Scientist: An arginine on a loop stands out at this site on the transcriptional regulator BlaI, alongside a strand lysine and a threonine-rich helix.

The target sequence is: MKRLGDLEAEVMNVLWQCDRPQSVHDLRERMADRNPAYTTILTVVTHLHEKGWVERTKQSRAYLYSPVQSRAEATSQALREILDTSTDSAAVLMHFAKTVTDDELDALRGNLPDANR

The starting nanobody is: DVQLVESGGGLVQPGGSLRLSCAYSGSLSSFYDIDWYRQAPGKERELVAGILPLADSSADSTNYADSVKGRFTISRDSAKNTVYLQMNSLKPEDTAVYYCNADDMLEPDGDDYWGQGTQVTVSS

The predicted pose of the binder on its target:
């Protein structure tokens, strides 16, 4: 996935807060404090679609957009990509592990694969 | 007003290929969604593929129905005012009348435009 510009990231944050697919009109309503132009949001969601961040379905002659991944999944993929481009991913993980909170460590331990496969 | 003319349909064996063409009027804005739909006998019309050109991009934005991903490719030649649907690895379930549609994404309450359709038949 390609990196996001500032407005693209804001639109993704809005989409991740939604529990159903959104139209350009819906997104404009949720971003009313910025008062973005219709054409601006249409261009942004079309770029997000090209970059693989959203999927779209046409309903009643309007596209409805939803994230391809959850926020957690997208963040996890970004972390994996950083590790994959690192020359020493084990060293990076060791440094990151020093910052892990007890709650994060407990969540990791609770999700380790079952030893009985 | 926008006029659409489809061509390129025909009879083809399973595994074969066809390229459909949709010629459109030259007055389309950069926010017109050009779509291919298909309708098999006794079935509802379904979206197959769509293309939305962006003025600030060298590439068009495309989308596909899951049933055709990897087999069909939609493309546009703006110099010829034509949208193409390249259909590869055709299956009998691709048999349908294929329609081209133009829809102005800035005017969702306005009229969209349809071609007359072109028949695609995939049979041995």
């Amino acid at each position: 996935m390609k990196r996001l510009g500032d407005l693209e990231a804001e639109v993704m944050n809005v989409l991740w807060q939604c529990d159903r697919p959104q139209s350009v009109h819906d997104l404009r309503e949720r971003m009313a404090d910025r008062n973005p132009a219709y054409t601006t949001i249409l261009t942004v969601v079309t770029h997000l679609h090209e970059k693989g961040w959203v999927e779209r379905t046409k309903q009643s002659r309007a596209y409805l957009y939803s994230p391809v991944q959850s926020r957690a999944e997208a963040t996890s993929q970004a972390l994996r990509e950083i590790l994959d481009t690192s020359t020493d991913s084990a060293a990076v993980l060791m440094h990151f592990a020093k910052t892990v909170t007890d709650d994060e460590l407990d969540a990791l331990r609770g999700n380790l694969p079952d030893a009985n496969r | 007003d926008v006029q659409l003319v489809e061509s390129g349909g025909g009879l083809v064996q399973p595994g074969g290929s066809l390229r459909l063409s949709c010629a459109y009027s030259g007055s389309l804005s950069s926010f017109y969604d050009i779509d291919w739909y298909r309708q098999a006998p006794g079935k509802e019309r379904e979206l197959v593929a769509g293309i939305l050109p962006l003025a600030d991009s060298s590439a068009d934005s495309t989308n596909y129905a899951d049933s055709v991903k990897g087999r069909f490719t939609i493309s546009r030649d703006s110099a010829k005012n034509t949208v193409y649907l390249q259909m590869n690895s055709l299956k009998p379930e691709d048999t349908a009348v294929y329609y081209c549609n133009a829809d102005d994404m800035l005017e969702p309450d306005g009229d969209d435009y349809w071609g007359q359709g072109t028949q695609v038949t995939v049979s041995s």

Colleague: The nanobody's aspartates meet BlaI's R61 and K58, while its F31 and L54 rest on the helix. Every structure and binding outcome here is computed, not measured.

Scientist: If the nanobody acquires D111→S in CDR3, which way does binding move?

Colleague: Probably nowhere; the prediction stays flat. Aspartate and serine both only graze BlaI's R61, so this charge seems dispensable. The starting design remains the running best.

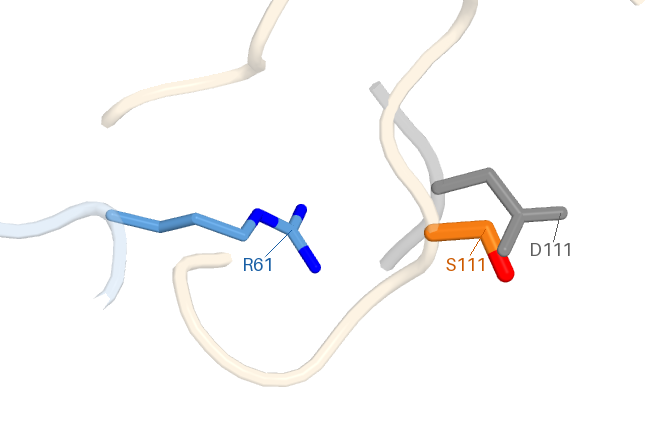
D111→S near target R61, with the old side chain gray, the new one orange and target residues blue. Only one of the repeated predictions is pictured each time, with dashes for its possible hydrogen bonds; the discussion ignores those that don't recur across predictions.

Scientist: Weaker or stronger with D103→E in CDR3?

Colleague: Weaker, as modelled. D103 forms salt bridges with BlaI's K58 and R61. Glutamate keeps the charge, yet the mutant has no reliable placement, so its extra length may fit poorly here.

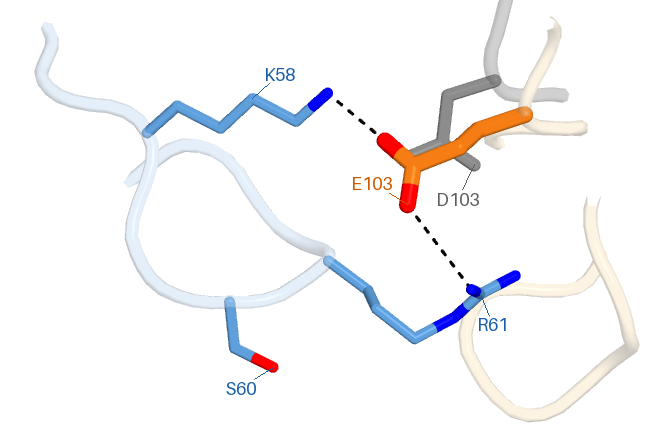
D103→E with target K58, S60 and R61.

Scientist: Is binding diminished with D103→N?

Colleague: Yes, it is predicted to fall. Asparagine keeps the size but cannot form those salt bridges, which may be why the pose becomes uncertain.

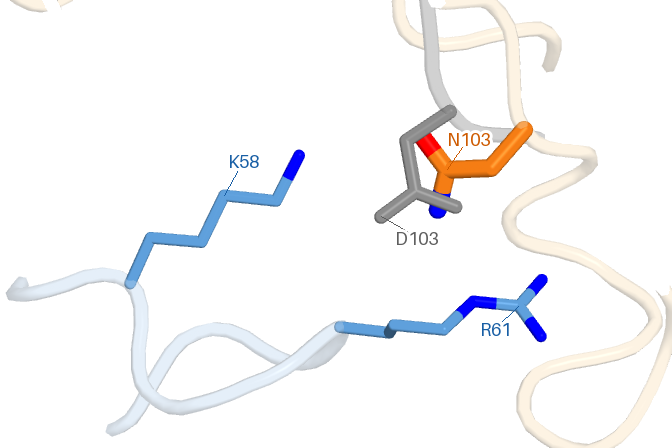
D103→N with target K58 and R61.

Scientist: Where does binding go with L106→I/E107→I/D112→K in CDR3?

Colleague: Downward, most likely, with no dependable model of the complex. L106 lies against BlaI's T39, while E107 skims its R61 and D112 pairs with that arginine. Lysine could repel R61, but the mutations' effects cannot be separated.

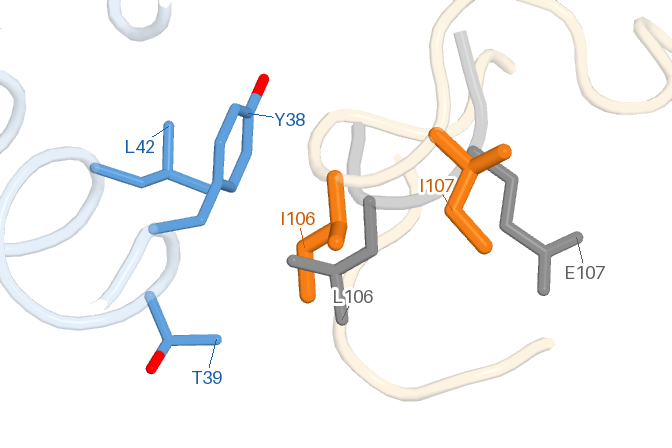
L106→I/E107→I, overlaid on the earlier pose, with target Y38, T39 and L42.

Scientist: Weaker or stronger with F31→Y in CDR1?

Colleague: Neither, by prediction. Both rings rest on BlaI's T39 and L42, and the hydroxyl adds no evident benefit. F31 stays.

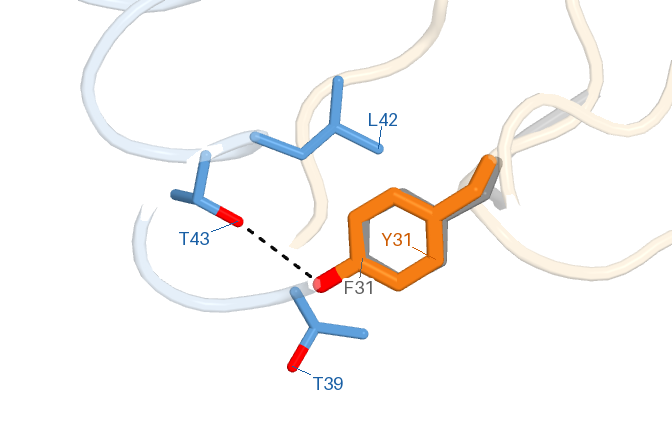
F31→Y with target T39, L42 and T43.

Scientist: Does G50→Y in CDR2 diminish binding?

Colleague: Yes, computed binding drops. G50 has no lasting target contact, and the mutant's placement is unclear. Contacts don't explain this, though a bulky ring may lack room.

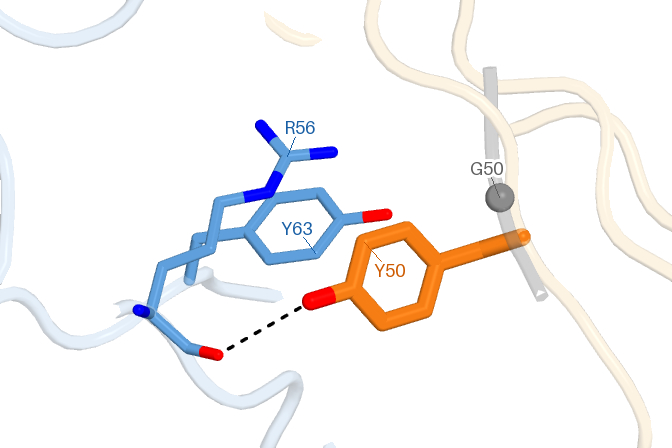
G50→Y with target R56 and Y63.

Scientist: Suppose the running best acquires D33→N in CDR1. Which way does binding move?

Colleague: Downward, the predictions say. D33 forms a salt bridge with BlaI's K58, and both touches and hydrogen-bonds to its Y63. Neutral asparagine yields no trustworthy pose, suggesting that the charge matters.

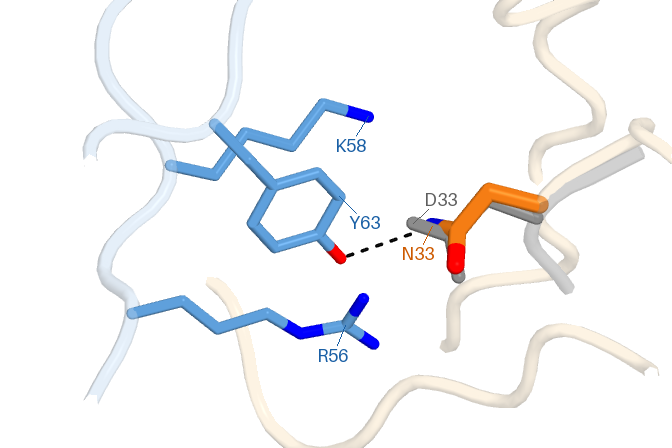
D33→N with target R56, K58 and Y63.

Scientist: Weaker or stronger with F31→T/D33→Q/L54→D, across CDR1 and CDR2?

Colleague: Weaker in the model, with the pose unresolved. The mutant gives up the ring on BlaI's T39 and L42 and an acid facing its K58, and puts a charge where leucine covers its T46 and H47. Any of these could hurt.

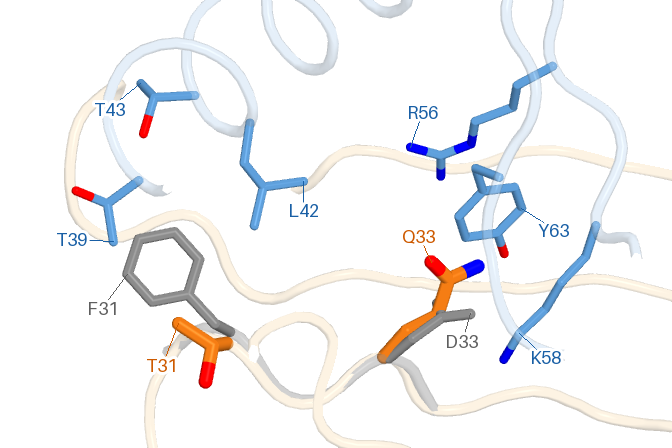
F31→T/D33→Q, overlaid on the earlier pose, with target T39, L42, K58 and Y63.

Scientist: Is binding diminished with L52→R/D111→G/D112→N, in CDR2 and CDR3?

Colleague: Yes, as predicted, and no clear arrangement emerges. L52 brushes BlaI's T46 and R56, so arginine might meet repulsion. The other mutations remove acids near BlaI's R61, including its salt-bridge partner, the binder's D112.

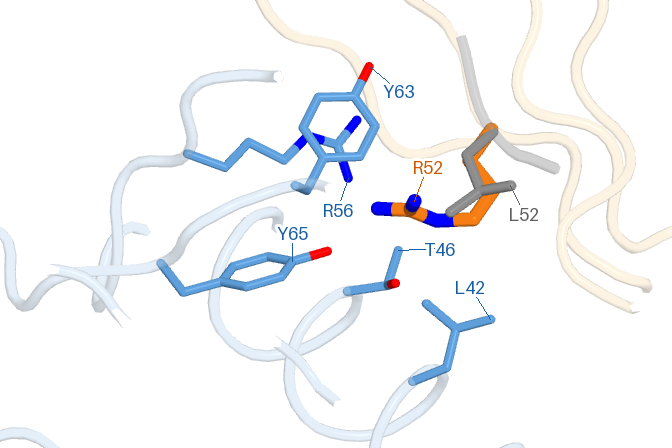
L52→R, overlaid on the earlier pose, with target L42, T46, R56, Y63 and Y65.

Scientist: Which direction does binding take with P108→E/G110→D/D111→R in CDR3?

Colleague: Downward is the expectation. G110's backbone hydrogen-bonds to BlaI's R61, which P108 and D111 only graze. The mutant cannot be placed reliably; perhaps replacing proline and glycine reshapes the loop, or the arginines repel.

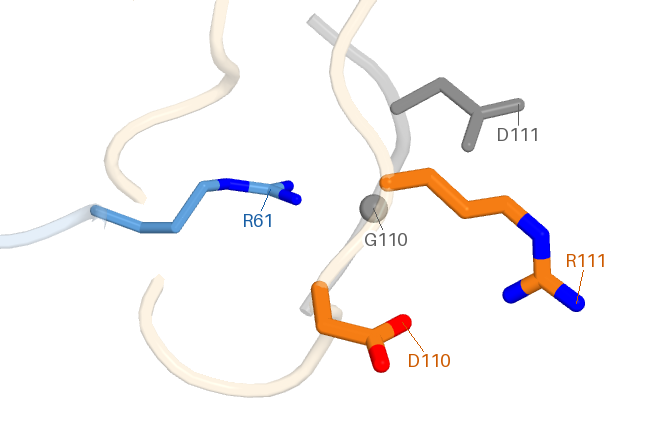
G110→D/D111→R with target R61.

Scientist: Weaker or stronger with D33→E/D103→Q/L106→A, in CDR1 and CDR3?

Colleague: Stronger by prediction, and this becomes the running best. E33 keeps aspartate's contacts with BlaI's K58 and Y63. Q103 trades salt bridges for hydrogen bonds to the target's K58 and R61 backbone, still leaning on that arginine. A106 largely withdraws from BlaI's T39.

Elsewhere, framework L47 now meets the target's K58, and P108 rests on its Y38 and makes a backbone hydrogen bond to its R61. The binder's N63 loses hydrogen bonds to BlaI's R56 and Y63, and D112 keeps only its salt bridge. The interface seems to resettle, and no single mutation can take the credit.

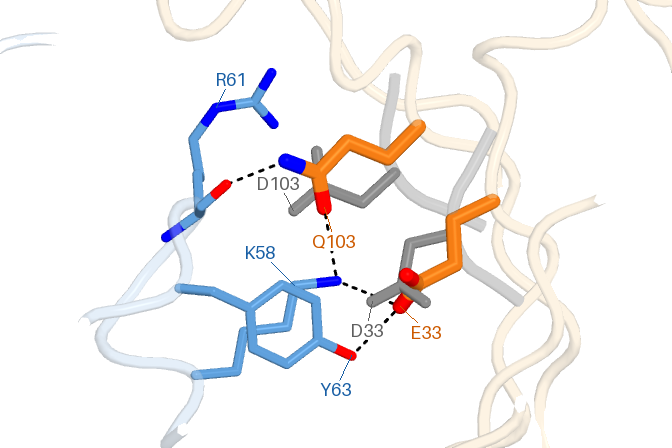
D33→E/D103→Q with target K58, R61 and Y63.

Scientist: Does E33→Q/Q103→W/P108→I diminish binding relative to that design?

Colleague: Yes, the predicted loss is large, with no credible pose. The mutant removes an acid from BlaI's K58, puts a bulky ring where glutamine bonds to its K58 and R61, and replaces the proline on its Y38. Lost charge and crowding are both plausible causes.

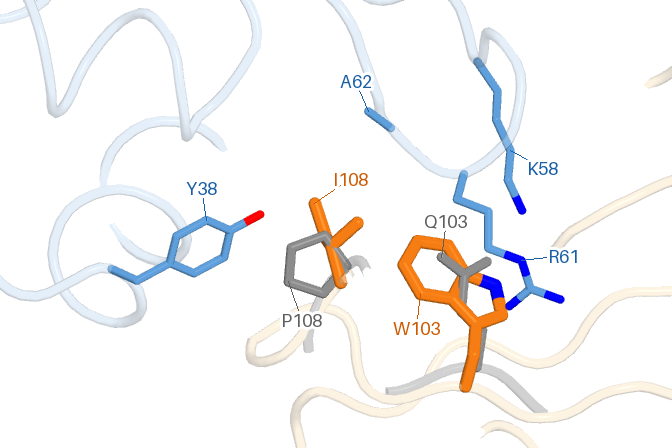
Q103→W/P108→I with target Y38, K58, R61 and A62.

Scientist: If the running best acquires D112→E in CDR3, where does binding move?

Colleague: Upward in the model, so E112 is carried forward. It keeps the salt bridge to BlaI's R61 and also lies against that residue, probably thanks to its longer reach. P108's backbone bond to the arginine disappears.

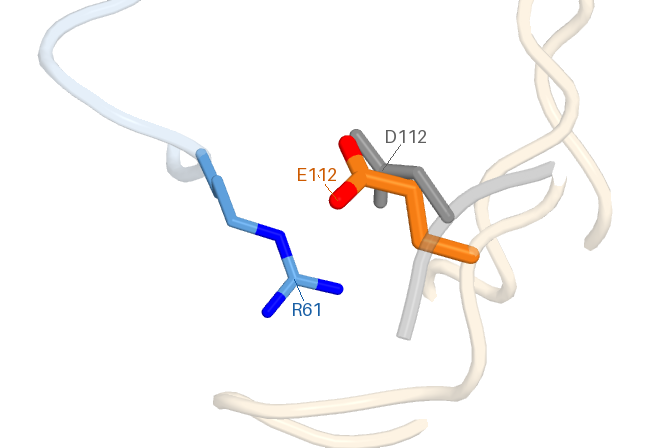
D112→E with target R61.

Scientist: Weaker or stronger with F31→M/L54→I/E107→I, one in each CDR?

Colleague: Weaker, as computed. M31 keeps BlaI's L42 but loses its T39. I54 adds the target's H47 to the T46 and E50 that leucine touches, and position 107 still only skims its Y38. E112 also stops lying against BlaI's R61. The lost packing may outweigh the gain.

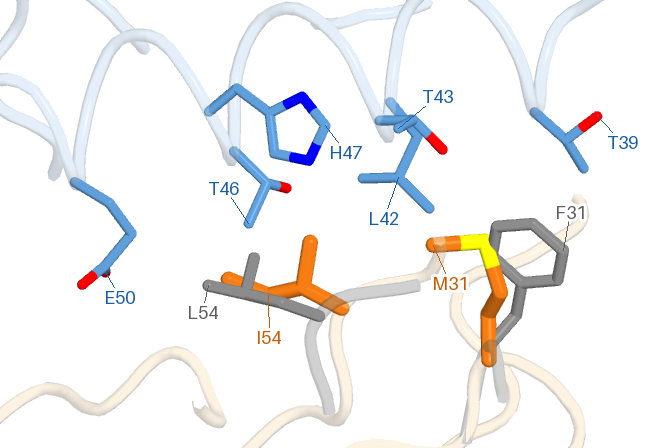
F31→M/L54→I with target T39, L42, T46, H47 and E50.

Scientist: Is binding diminished with F31→H?

Colleague: Yes, sharply, in the prediction. Phenylalanine covers BlaI's T39 and L42, whereas histidine holds no stable contact. The smaller, more polar ring seems to sit poorly in this setting.

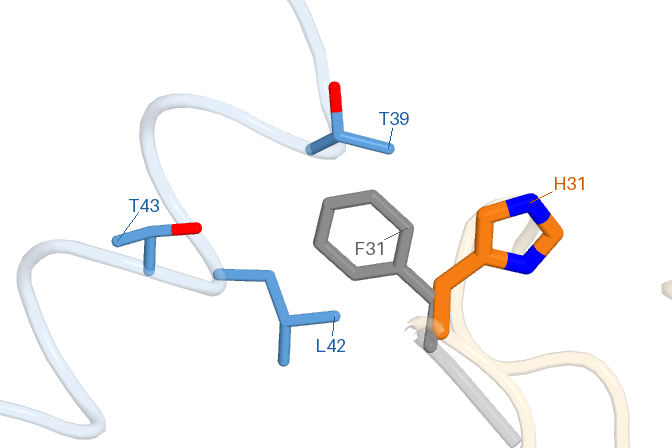
F31→H with target T39, L42 and T43.

Scientist: Which way does binding move with F31→H/P53→I/A55→G, across CDR1 and CDR2?

Colleague: Upward, by prediction, and all three are kept. Here H31 does rest on BlaI's T39 and L42, as phenylalanine does. Positions 53 and 55 have no persistent target contact before or after, yet L52 gains packing on BlaI's T46, and L54 on its L42 and T43. Since F31→H alone hurts, the CDR2 pair makes the difference, perhaps by letting that loop settle against the helix.

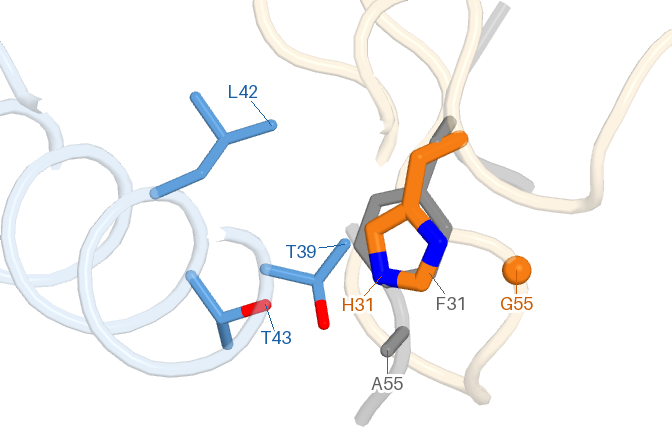
F31→H/A55→G with target T39, L42 and T43.

Scientist: Which design is best overall?

Colleague: That one, carrying F31→H/D33→E/P53→I/A55→G/D103→Q/L106→A/D112→E. Its predicted binding is far better than the starting design's, with moderate confidence in the interface.

Its sequence is: DVQLVESGGGLVQPGGSLRLSCAYSGSLSSHYEIDWYRQAPGKERELVAGILILGDSSADSTNYADSVKGRFTISRDSAKNTVYLQMNSLKPEDTAVYYCNAQDMAEPDGDEYWGQGTQVTVSS

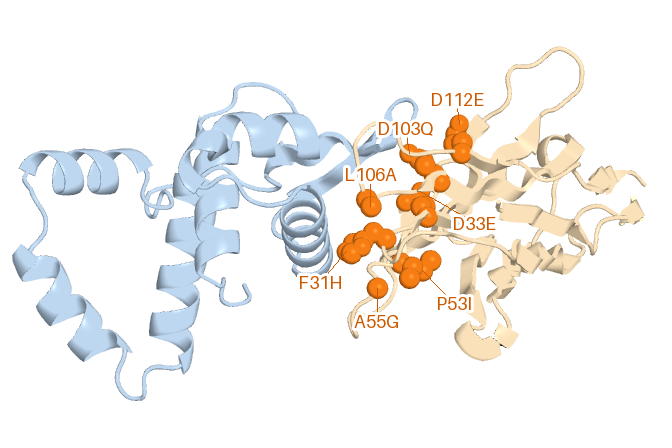
The final complex, with the target pale blue, the binder pale orange and side chains that differ from the start as orange spheres.

Scientist: What does this target want from a binder?

Colleague: The predictions favor acids facing its basic residues: E33 and D35 at BlaI's K58, and the long E112 at its R61. Neutral Q103 can link both, at least alongside E33 and A106, while G110's backbone also holds the arginine.

They also favor packing around those charges: L52 and L54 on the helix, M105 on BlaI's Y63, and P108 on its H25 and Y38. Position 31 suits a ring, either phenylalanine or tyrosine, or histidine when I53 and G55 accompany it.

They disfavor neutralizing position 33 or putting tyrosine at 50. Judging only from combined mutations, they also disfavor losing the acid at 112, tryptophan at 103, and positive charges near BlaI's arginines.